# Tuning a minibinder against a UbiC transcription regulator-associated domain

The starting design is a 90-residue minibinder whose strands pair with those of its target, the UbiC transcription regulator-associated domain-containing protein of Companilactobacillus paralimentarius. All structures and binding outcomes here are computed predictions, not laboratory measurements.

Target sequence: MNLETAREVPSLIKKQLQLRGDESLWKLERLRLGNGEPLTHEEIYLQKRFVPDLTKENAATSLFKMIEKNISIAYASQELEAVILEGKVSELLKSKPGEPTFLAHTTSYSADGYPVLHDESYYRSDKYSFHNILYRHH

Starting binder: MTREEAEKKVDELFDEFEKLVEEYGLKDVEVWMGLDEVEAYERKSFVITVVLYDKKRGKIYSFRIIAEKITKPVREHAIRKFKEVLDKAR

Structure prediction before any mutation:
């Protein structure tokens, strides 16, 4: 669990959050467990003005409650990709070298379509799968 | 929002996506959509999955929208995102 002022925010994330360039951001890192084992590692970016009173304690258990004191989250938009991780995130997830992970890019929006937070979440592919039923409408 | 209401909204989106494919002049693409229900934020939510299969390049583009209700802003977001995907398939 880590909470800090974001530095060197990637340009893609700046674009997804529709930043002007002078905003102060939180960067939040969380490791999620399932049955005591790592499942996901989350990296979350959001403007401090939405949650000025955020702490490590309340971010770990109550992040969406803290956000919704100031702005409601109405929907999210998500894209998934497969990646091979190395370094700190791979170690935290206890993944084997060369095994793929799922990376989910998720932006959460207010009811009027304003981006509130952006989440980069890494899922262990041996512990997690995505299921869909798709229909061709043609 | 009921499942039936959400299905109608997804069908309307699909019709709009088909019109956009024609407007973009794309002939070697397929659009696939799905509607699922999940629990998100301690509430039931719908997940709209959109897939564009670009046969010419052998590539698949996809995105998902998660929402309790398929509102006008959700619909507008889905259309904007789909246009971004179509630009990649051009």
């Amino acid at each position: 669990m880590n909470l800090e002022t974001a530095r060197e925010v990637p340009s893609l994330i700046k674009k997804q959050l529709q930043l002007r360039g002078d905003e102060s951001l939180w960067k939040l890192e969380r490791l999620r467990l399932g049955n005591g084992e790592p499942l996901t590692h989350e990296e979350i970016y959001l403007q401090k003005r939405f949650v000025p009173d955020l702490t490590k304690e309340n971010a770990a258990t109550s992040l969406f409650k803290m956000i919704e004191k100031n702005i409601s989250i109405a929907y999210a938009s998500q894209e998934l990709e497969a990646v091979i991780l190395e370094g700190k995130v791979s170690e935290l997830l206890k993944s084997k070298p060369g095994e793929p992970t799922f990376l989910a890019h998720t932006t959460s929006y207010s009811a009027d379509g304003y981006p509130v937070l952006h989440d980069e979440s890494y899922y262990r592919s041996d512990k997690y799968s995505f299921h869909n039923i798709l229909y061709r409408h043609h | 929002m009921t499942r039936e209401e959400a299905e109608k909204k997804v069908d309307e989106l699909f019709d709009e996506f088909e019109k956009l494919v024609e407007e973009y002049g794309l002939k070697d693409v397929e659009v696939w959509m799905g509607l699922d229900e999940v629990e998100a934020y301690e509430r039931k939510s719908f997940v709209i999955t959109v897939v564009l299969y670009d046969k010419k390049r052998g590539k698949i583009y996809s995105f998902r929208i998660i929402a309790e209700k398929i509102t006008k802003p959700v619909r507008e977001h889905a259309i904007r995102k789909f246009k971004e995907v179509l630009d990649k398939a051009r």

On the binder's first strand, M33 pairs its backbone with target Y135, W32 lies across target L134, Y135 and R136, and E30 forms a salt bridge with that arginine. On its third strand, R64 and I66 pair with target Q78 and A76. The binder's first helix meets target H137, while its second covers the surface around target Y75.

Each mutant is built on and compared with the template, meaning the best design so far.

## The helices and the target residues beneath them

F14I changes a residue in the binder's first helix that rests against target H137. For this mutant, the predicted strength of binding grows, and it becomes the template. I14 still meets the histidine, while binder V21 now reaches target H138 and binder V31 makes backbone hydrogen bonds with target H137 and H138. Binder K81 loses its packing against target E79. The smaller side chain probably lets the end of the target's strand settle closer, extending the pairing.

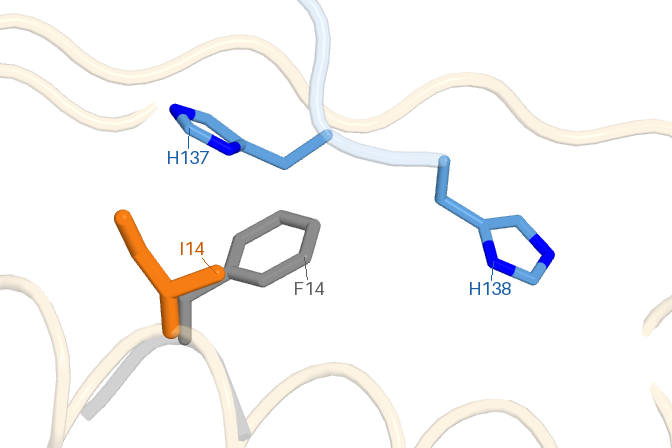
F14I beside target H137 and H138, with the old side chain gray, the new one orange and target residues blue. Throughout, dashed lines are the polar contacts of just the one model drawn; the description keeps to bonds found in a majority of the models.

E30D/L35D alters the binder's first strand, where E30 leans on and salt-bridges target R136 and L35 grazes target I133. Against the template, this mutant loses on predicted affinity. D30 keeps the salt bridge without the packing, and D35 finds no stable partner. Elsewhere, binder E18 replaces I14 against target H137. Shortening the acid or adding charge near a hydrophobic residue could each be responsible.

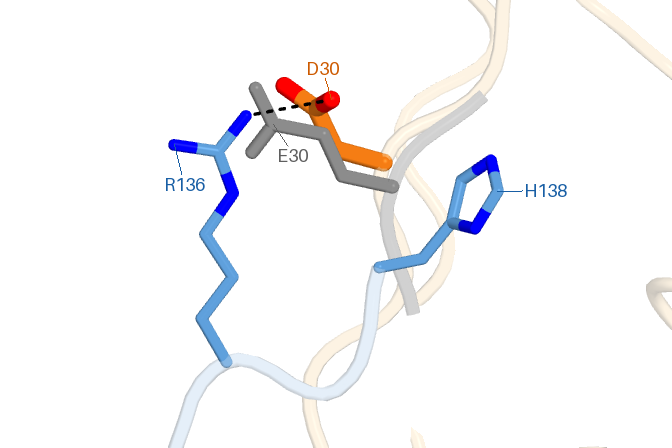
E30D with target R136 and H138.

H77W enlarges a residue of the binder's second helix that nestles against target Y75, S77 and Y109 and hydrogen-bonds to the serine. Its modelled binding falls far short of the template's. Tryptophan still touches target Y75 and S77, but loses the serine bond and trades packing against target Y109 for a hydrogen bond. The site seems to suit histidine's compact ring and the placement of its nitrogens.

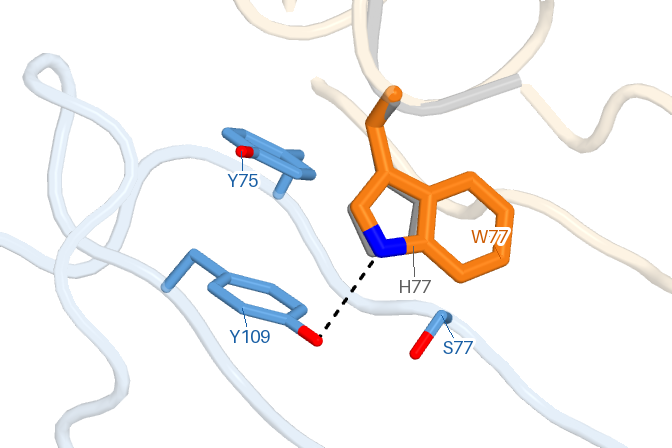
H77W with target Y75, S77 and Y109.

## The sheet and its surroundings

V29N/R43V changes two binder residues with only light contacts: V29 near target H138, and R43 near target F64, E68 and I73. Predicted binding strength shrinks sharply. Neither replacement holds a steady contact, and binder V31 loses its backbone bond to target H138. Asparagine may fray the strand, or removing arginine may forfeit attraction to target E68; this pair cannot separate the two.

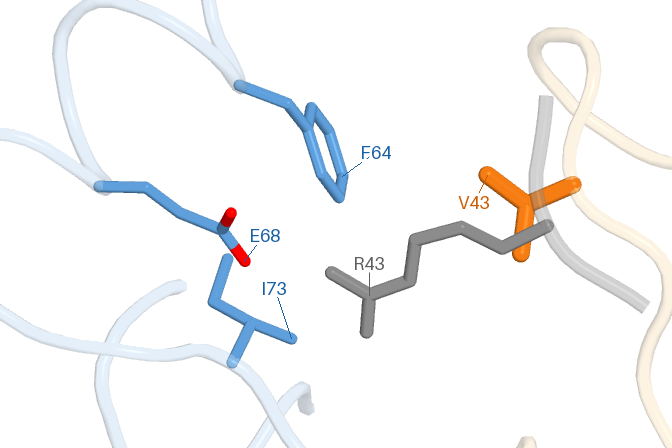
R43V with target F64, E68 and I73.

In V51I/R64K, the original valine just reaches target L134, and the arginine hydrogen-bonds to target Q78 in addition to pairing with its backbone. The mutant loses to the template on computed affinity. Binder I51 sits more fully against target L134, while K64 keeps the backbone pairing but shifts the other bond to target N132. That shift may cost more than the added packing returns.

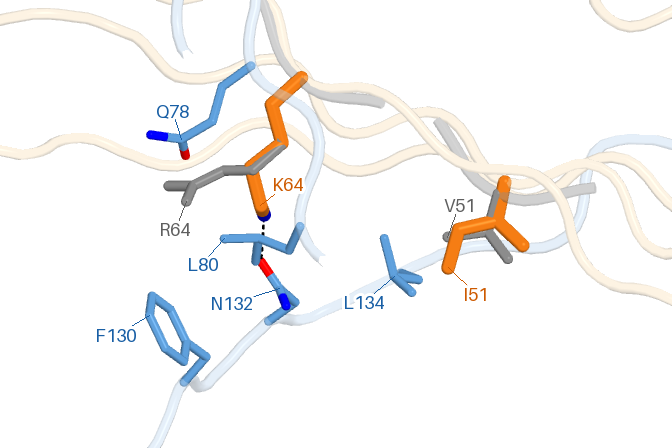
R64K and V51I with target Q78, L80, F130, N132 and L134.

I14V trims the binder side chain lying against target H137. Its predicted binding parallels the template's, and I14 stays. Valine keeps the contact, suggesting that either branched aliphatic residue fills this space adequately.

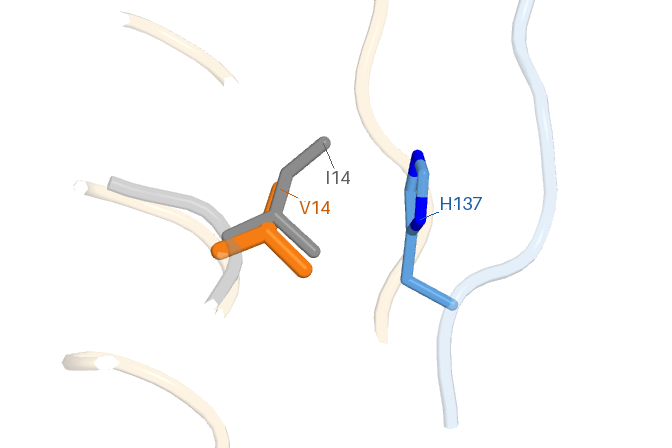
I14V with target H137.

D36N/R64I neutralizes binder D36, which skims target H131, N132 and I133, and replaces the arginine bonded to target Q78. The expected strength of binding shrinks. N36 hydrogen-bonds to target N132, while I64 keeps the backbone pairing and lies against target Q78 and L80. Losing arginine's extra hydrogen bond could matter, but so could the change at binder position 36.

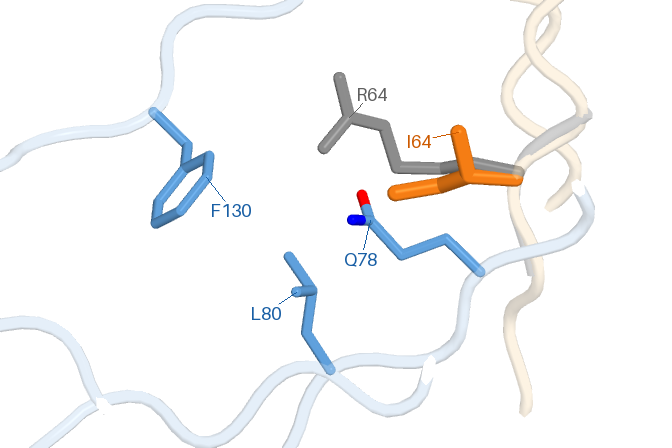
R64I with target Q78, L80 and F130.

## The second helix and the paired strands

P73E replaces a proline in the binder's second helix that only brushes target Y75 and A111. The mutant wins on predicted affinity, so the template now carries F14I/P73E. E73 hydrogen-bonds to target Y75 and fits against target Y75, D112 and G113, and binder H77 also gains a bond to the tyrosine. A longer, polar side chain apparently engages a surface that proline hardly reaches.

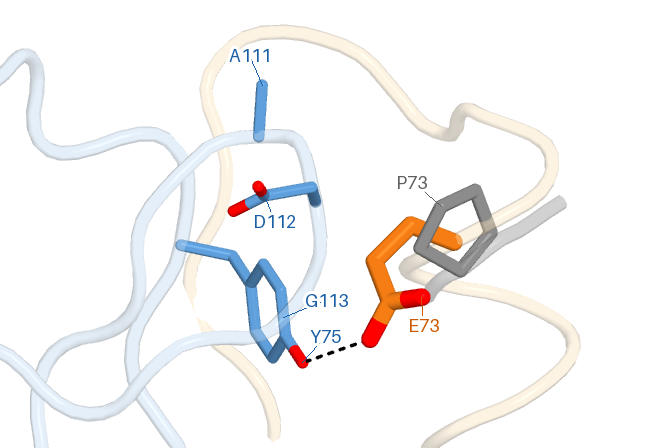
P73E with target Y75, A111, D112 and G113.

V29T introduces a hydroxyl where the binder lightly touches target H138. Modelled binding matches the template's, and V29 is retained. Threonine makes the same faint contact, and its similar branched shape probably supports the strand equally well.

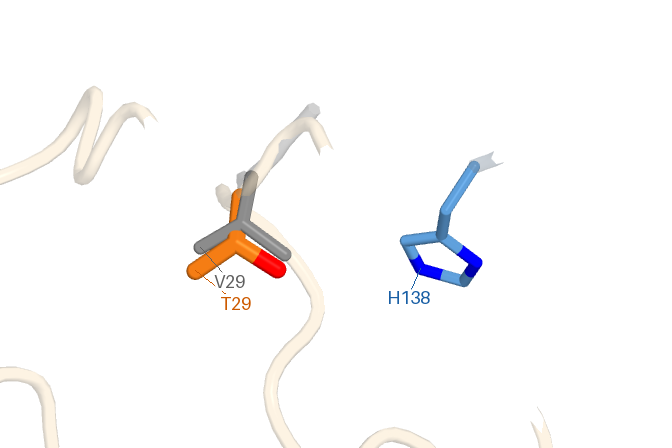
V29T with target H138.

E30K/F63P reverses the charge paired with target R136 and replaces a binder phenylalanine at the fringe of target Q78 and E79. Predicted binding weakens. K30 still lies against the arginine, now positive beside positive, and P63 scarcely reaches target Q78. Repulsion is a plausible cause, as is strain from proline, which lacks a backbone NH and fits poorly in strands.

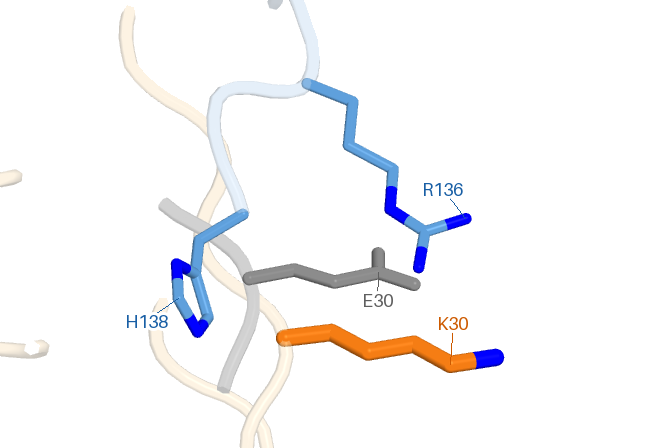
E30K with target R136 and H138.

D36L/E73R changes binder D36, loosely adjacent to target N132 and I133, and the glutamate bonded to target Y75. Against the template, it loses heavily on computed affinity. L36 remains peripheral. R73 covers the same patch as glutamate and bonds to the backbone of target D112, but neither it nor binder H77 now hydrogen-bonds to target Y75. Loss of that network is a likely cause, although the leucine may contribute.

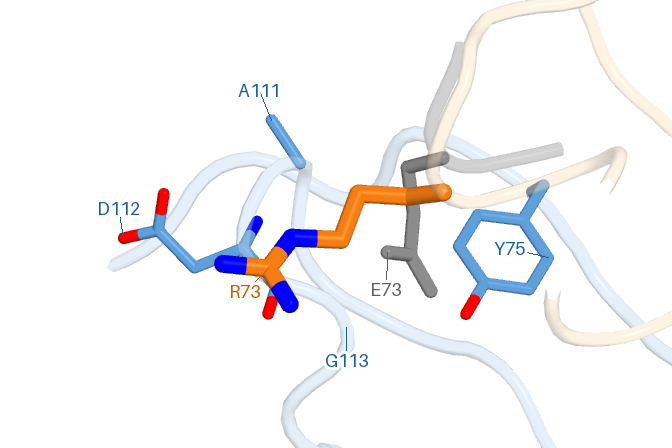
E73R with target Y75, A111, D112 and G113.

I65W adds bulk to the binder's third strand, where isoleucine makes glancing contact with target Y75, A76 and S77. Its predicted binding underperforms the template's. Tryptophan presses against target Y75 and S77, while binder H77 loses both its hydrogen bond and its packing with that serine. The new ring seems to displace a useful neighbor.

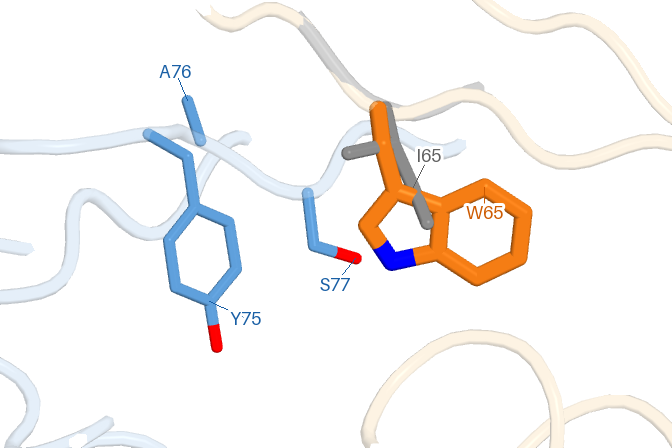
I65W with target Y75, A76 and S77.

V31I/R64I enlarges the binder valine paired with target H137 and H138, and again replaces the arginine at target Q78. The computed strength of binding persists, and the template is unchanged. I31 touches target H138 but keeps backbone pairing only with target H137. I64 stays paired and again lies against target Q78 and L80. Isoleucine is thus tolerable at binder position 64 in this setting, so the D36N/R64I loss cannot simply be assigned to it.

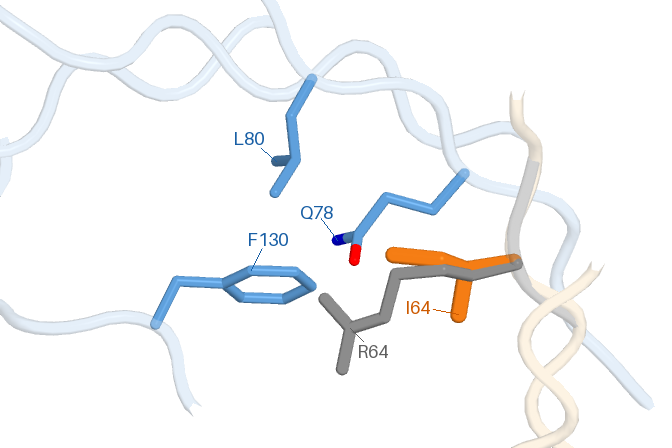
R64I with target Q78, L80 and F130.

M33Q puts a polar side chain where the binder pairs with target Y135 and leans on target H137. It ties with the template on predicted affinity and is not carried forward. Glutamine keeps the backbone bond and gives up the histidine contact, suggesting that this packing is dispensable.

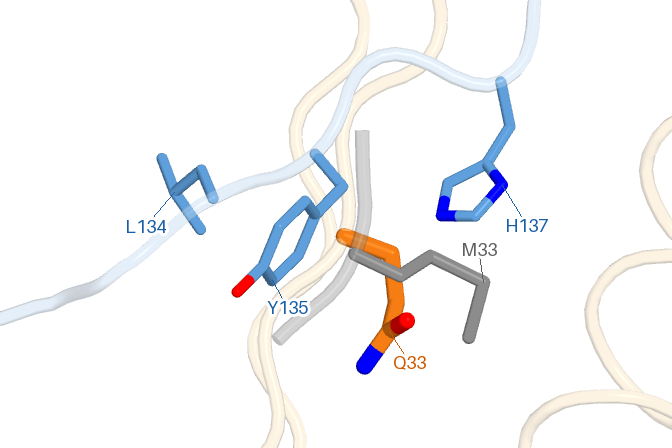
M33Q with target L134, Y135 and H137.

## Aromatic contacts across the interface

W32Y/Y41F changes the binder tryptophan spanning target L134, Y135 and R136, and a loop tyrosine with no stable contact in the current template. Its predicted binding outperforms the template's, and both mutations are kept. Y32 covers the same residues as tryptophan, while F41 settles against target F64, I73, Y75 and A76. Removing the hydroxyl plausibly lets the ring enter this hydrophobic patch, though neither mutation is tested alone.

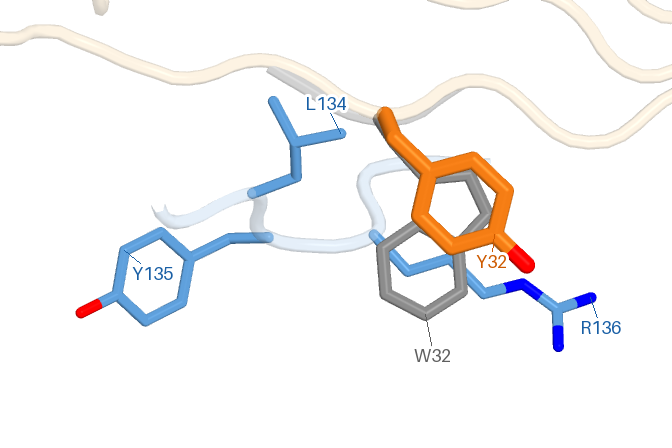
W32Y with target L134, Y135 and R136.

F63L/R64E alters binder F63, marginally in contact with target Q78 and E79, and R64, which bonds to target Q78 and now also rests on target F130. Expected binding strength shrinks. L63 makes little contact, and E64 retains only the backbone pairing. The loss of arginine's side-chain interactions offers an explanation, with leucine's share unresolved.

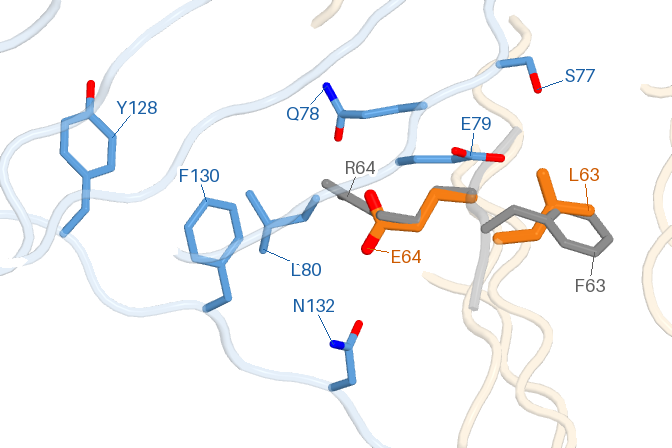
R64E and F63L with target S77, Q78, E79, L80, Y128, F130 and N132.

H77T shortens the binder histidine that hydrogen-bonds to target Y75 and S77 and also contacts target Y109. It loses to the template on modelled affinity. Threonine keeps its contacts with both tyrosines but leaves the serine, and binder F41 slips away from target F64, I73 and Y75. Both a larger and a smaller replacement lose the serine bond, suggesting that histidine's particular geometry matters.

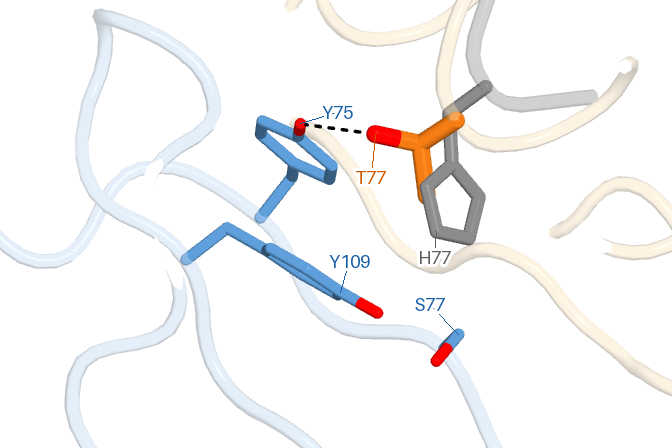
H77T with target Y75, S77 and Y109.

## The whole interface

The best design carries F14I/W32Y/Y41F/P73E. It is predicted to bind far better than the starting design, with a confidently modelled interface.

Final binder: MTREEAEKKVDELIDEFEKLVEEYGLKDVEVYMGLDEVEAFERKSFVITVVLYDKKRGKIYSFRIIAEKITKEVREHAIRKFKEVLDKAR

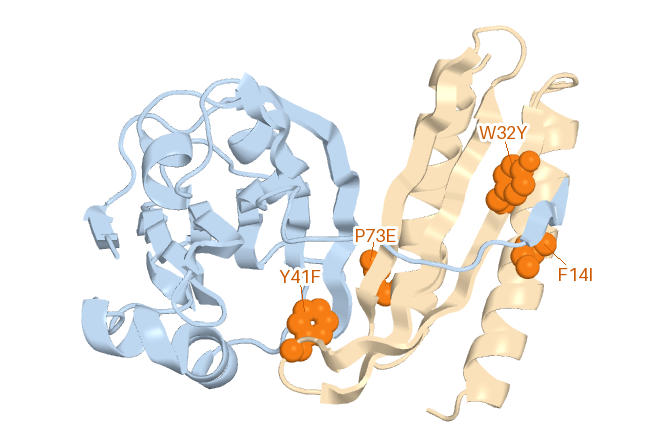
The final complex, with the target pale blue, the binder pale orange and side chains that differ from the start as orange spheres.

The predictions favor a binder that pairs backbones along two stretches: binder positions 31 and 33 with target Y135 through H138, and binder positions 64 and 66 with target Q78 and A76. Beside the first stretch, they favor isoleucine or valine at binder position 14. Around target Y75 and S77, they favor hydrogen bonding from binder E73 and H77. They also favor, as a pair, binder F41 in the hydrophobic patch by target F64 and binder Y32 over target L134 through R136.

On the less certain evidence of double mutants, the models prefer to keep binder E30 opposite target R136, along with binder D36, R43 and R64, although isoleucine can serve at 64. Threonine at binder position 29 and glutamine at 33 are tolerated. The changes to avoid, by these predictions, are tryptophan at binder position 65 and tryptophan or threonine at 77, and probably positive charge at 30 or 73 and proline in the third strand. Added contacts tend not to improve predicted binding when they displace the hydrogen bonds around target Y75 and S77.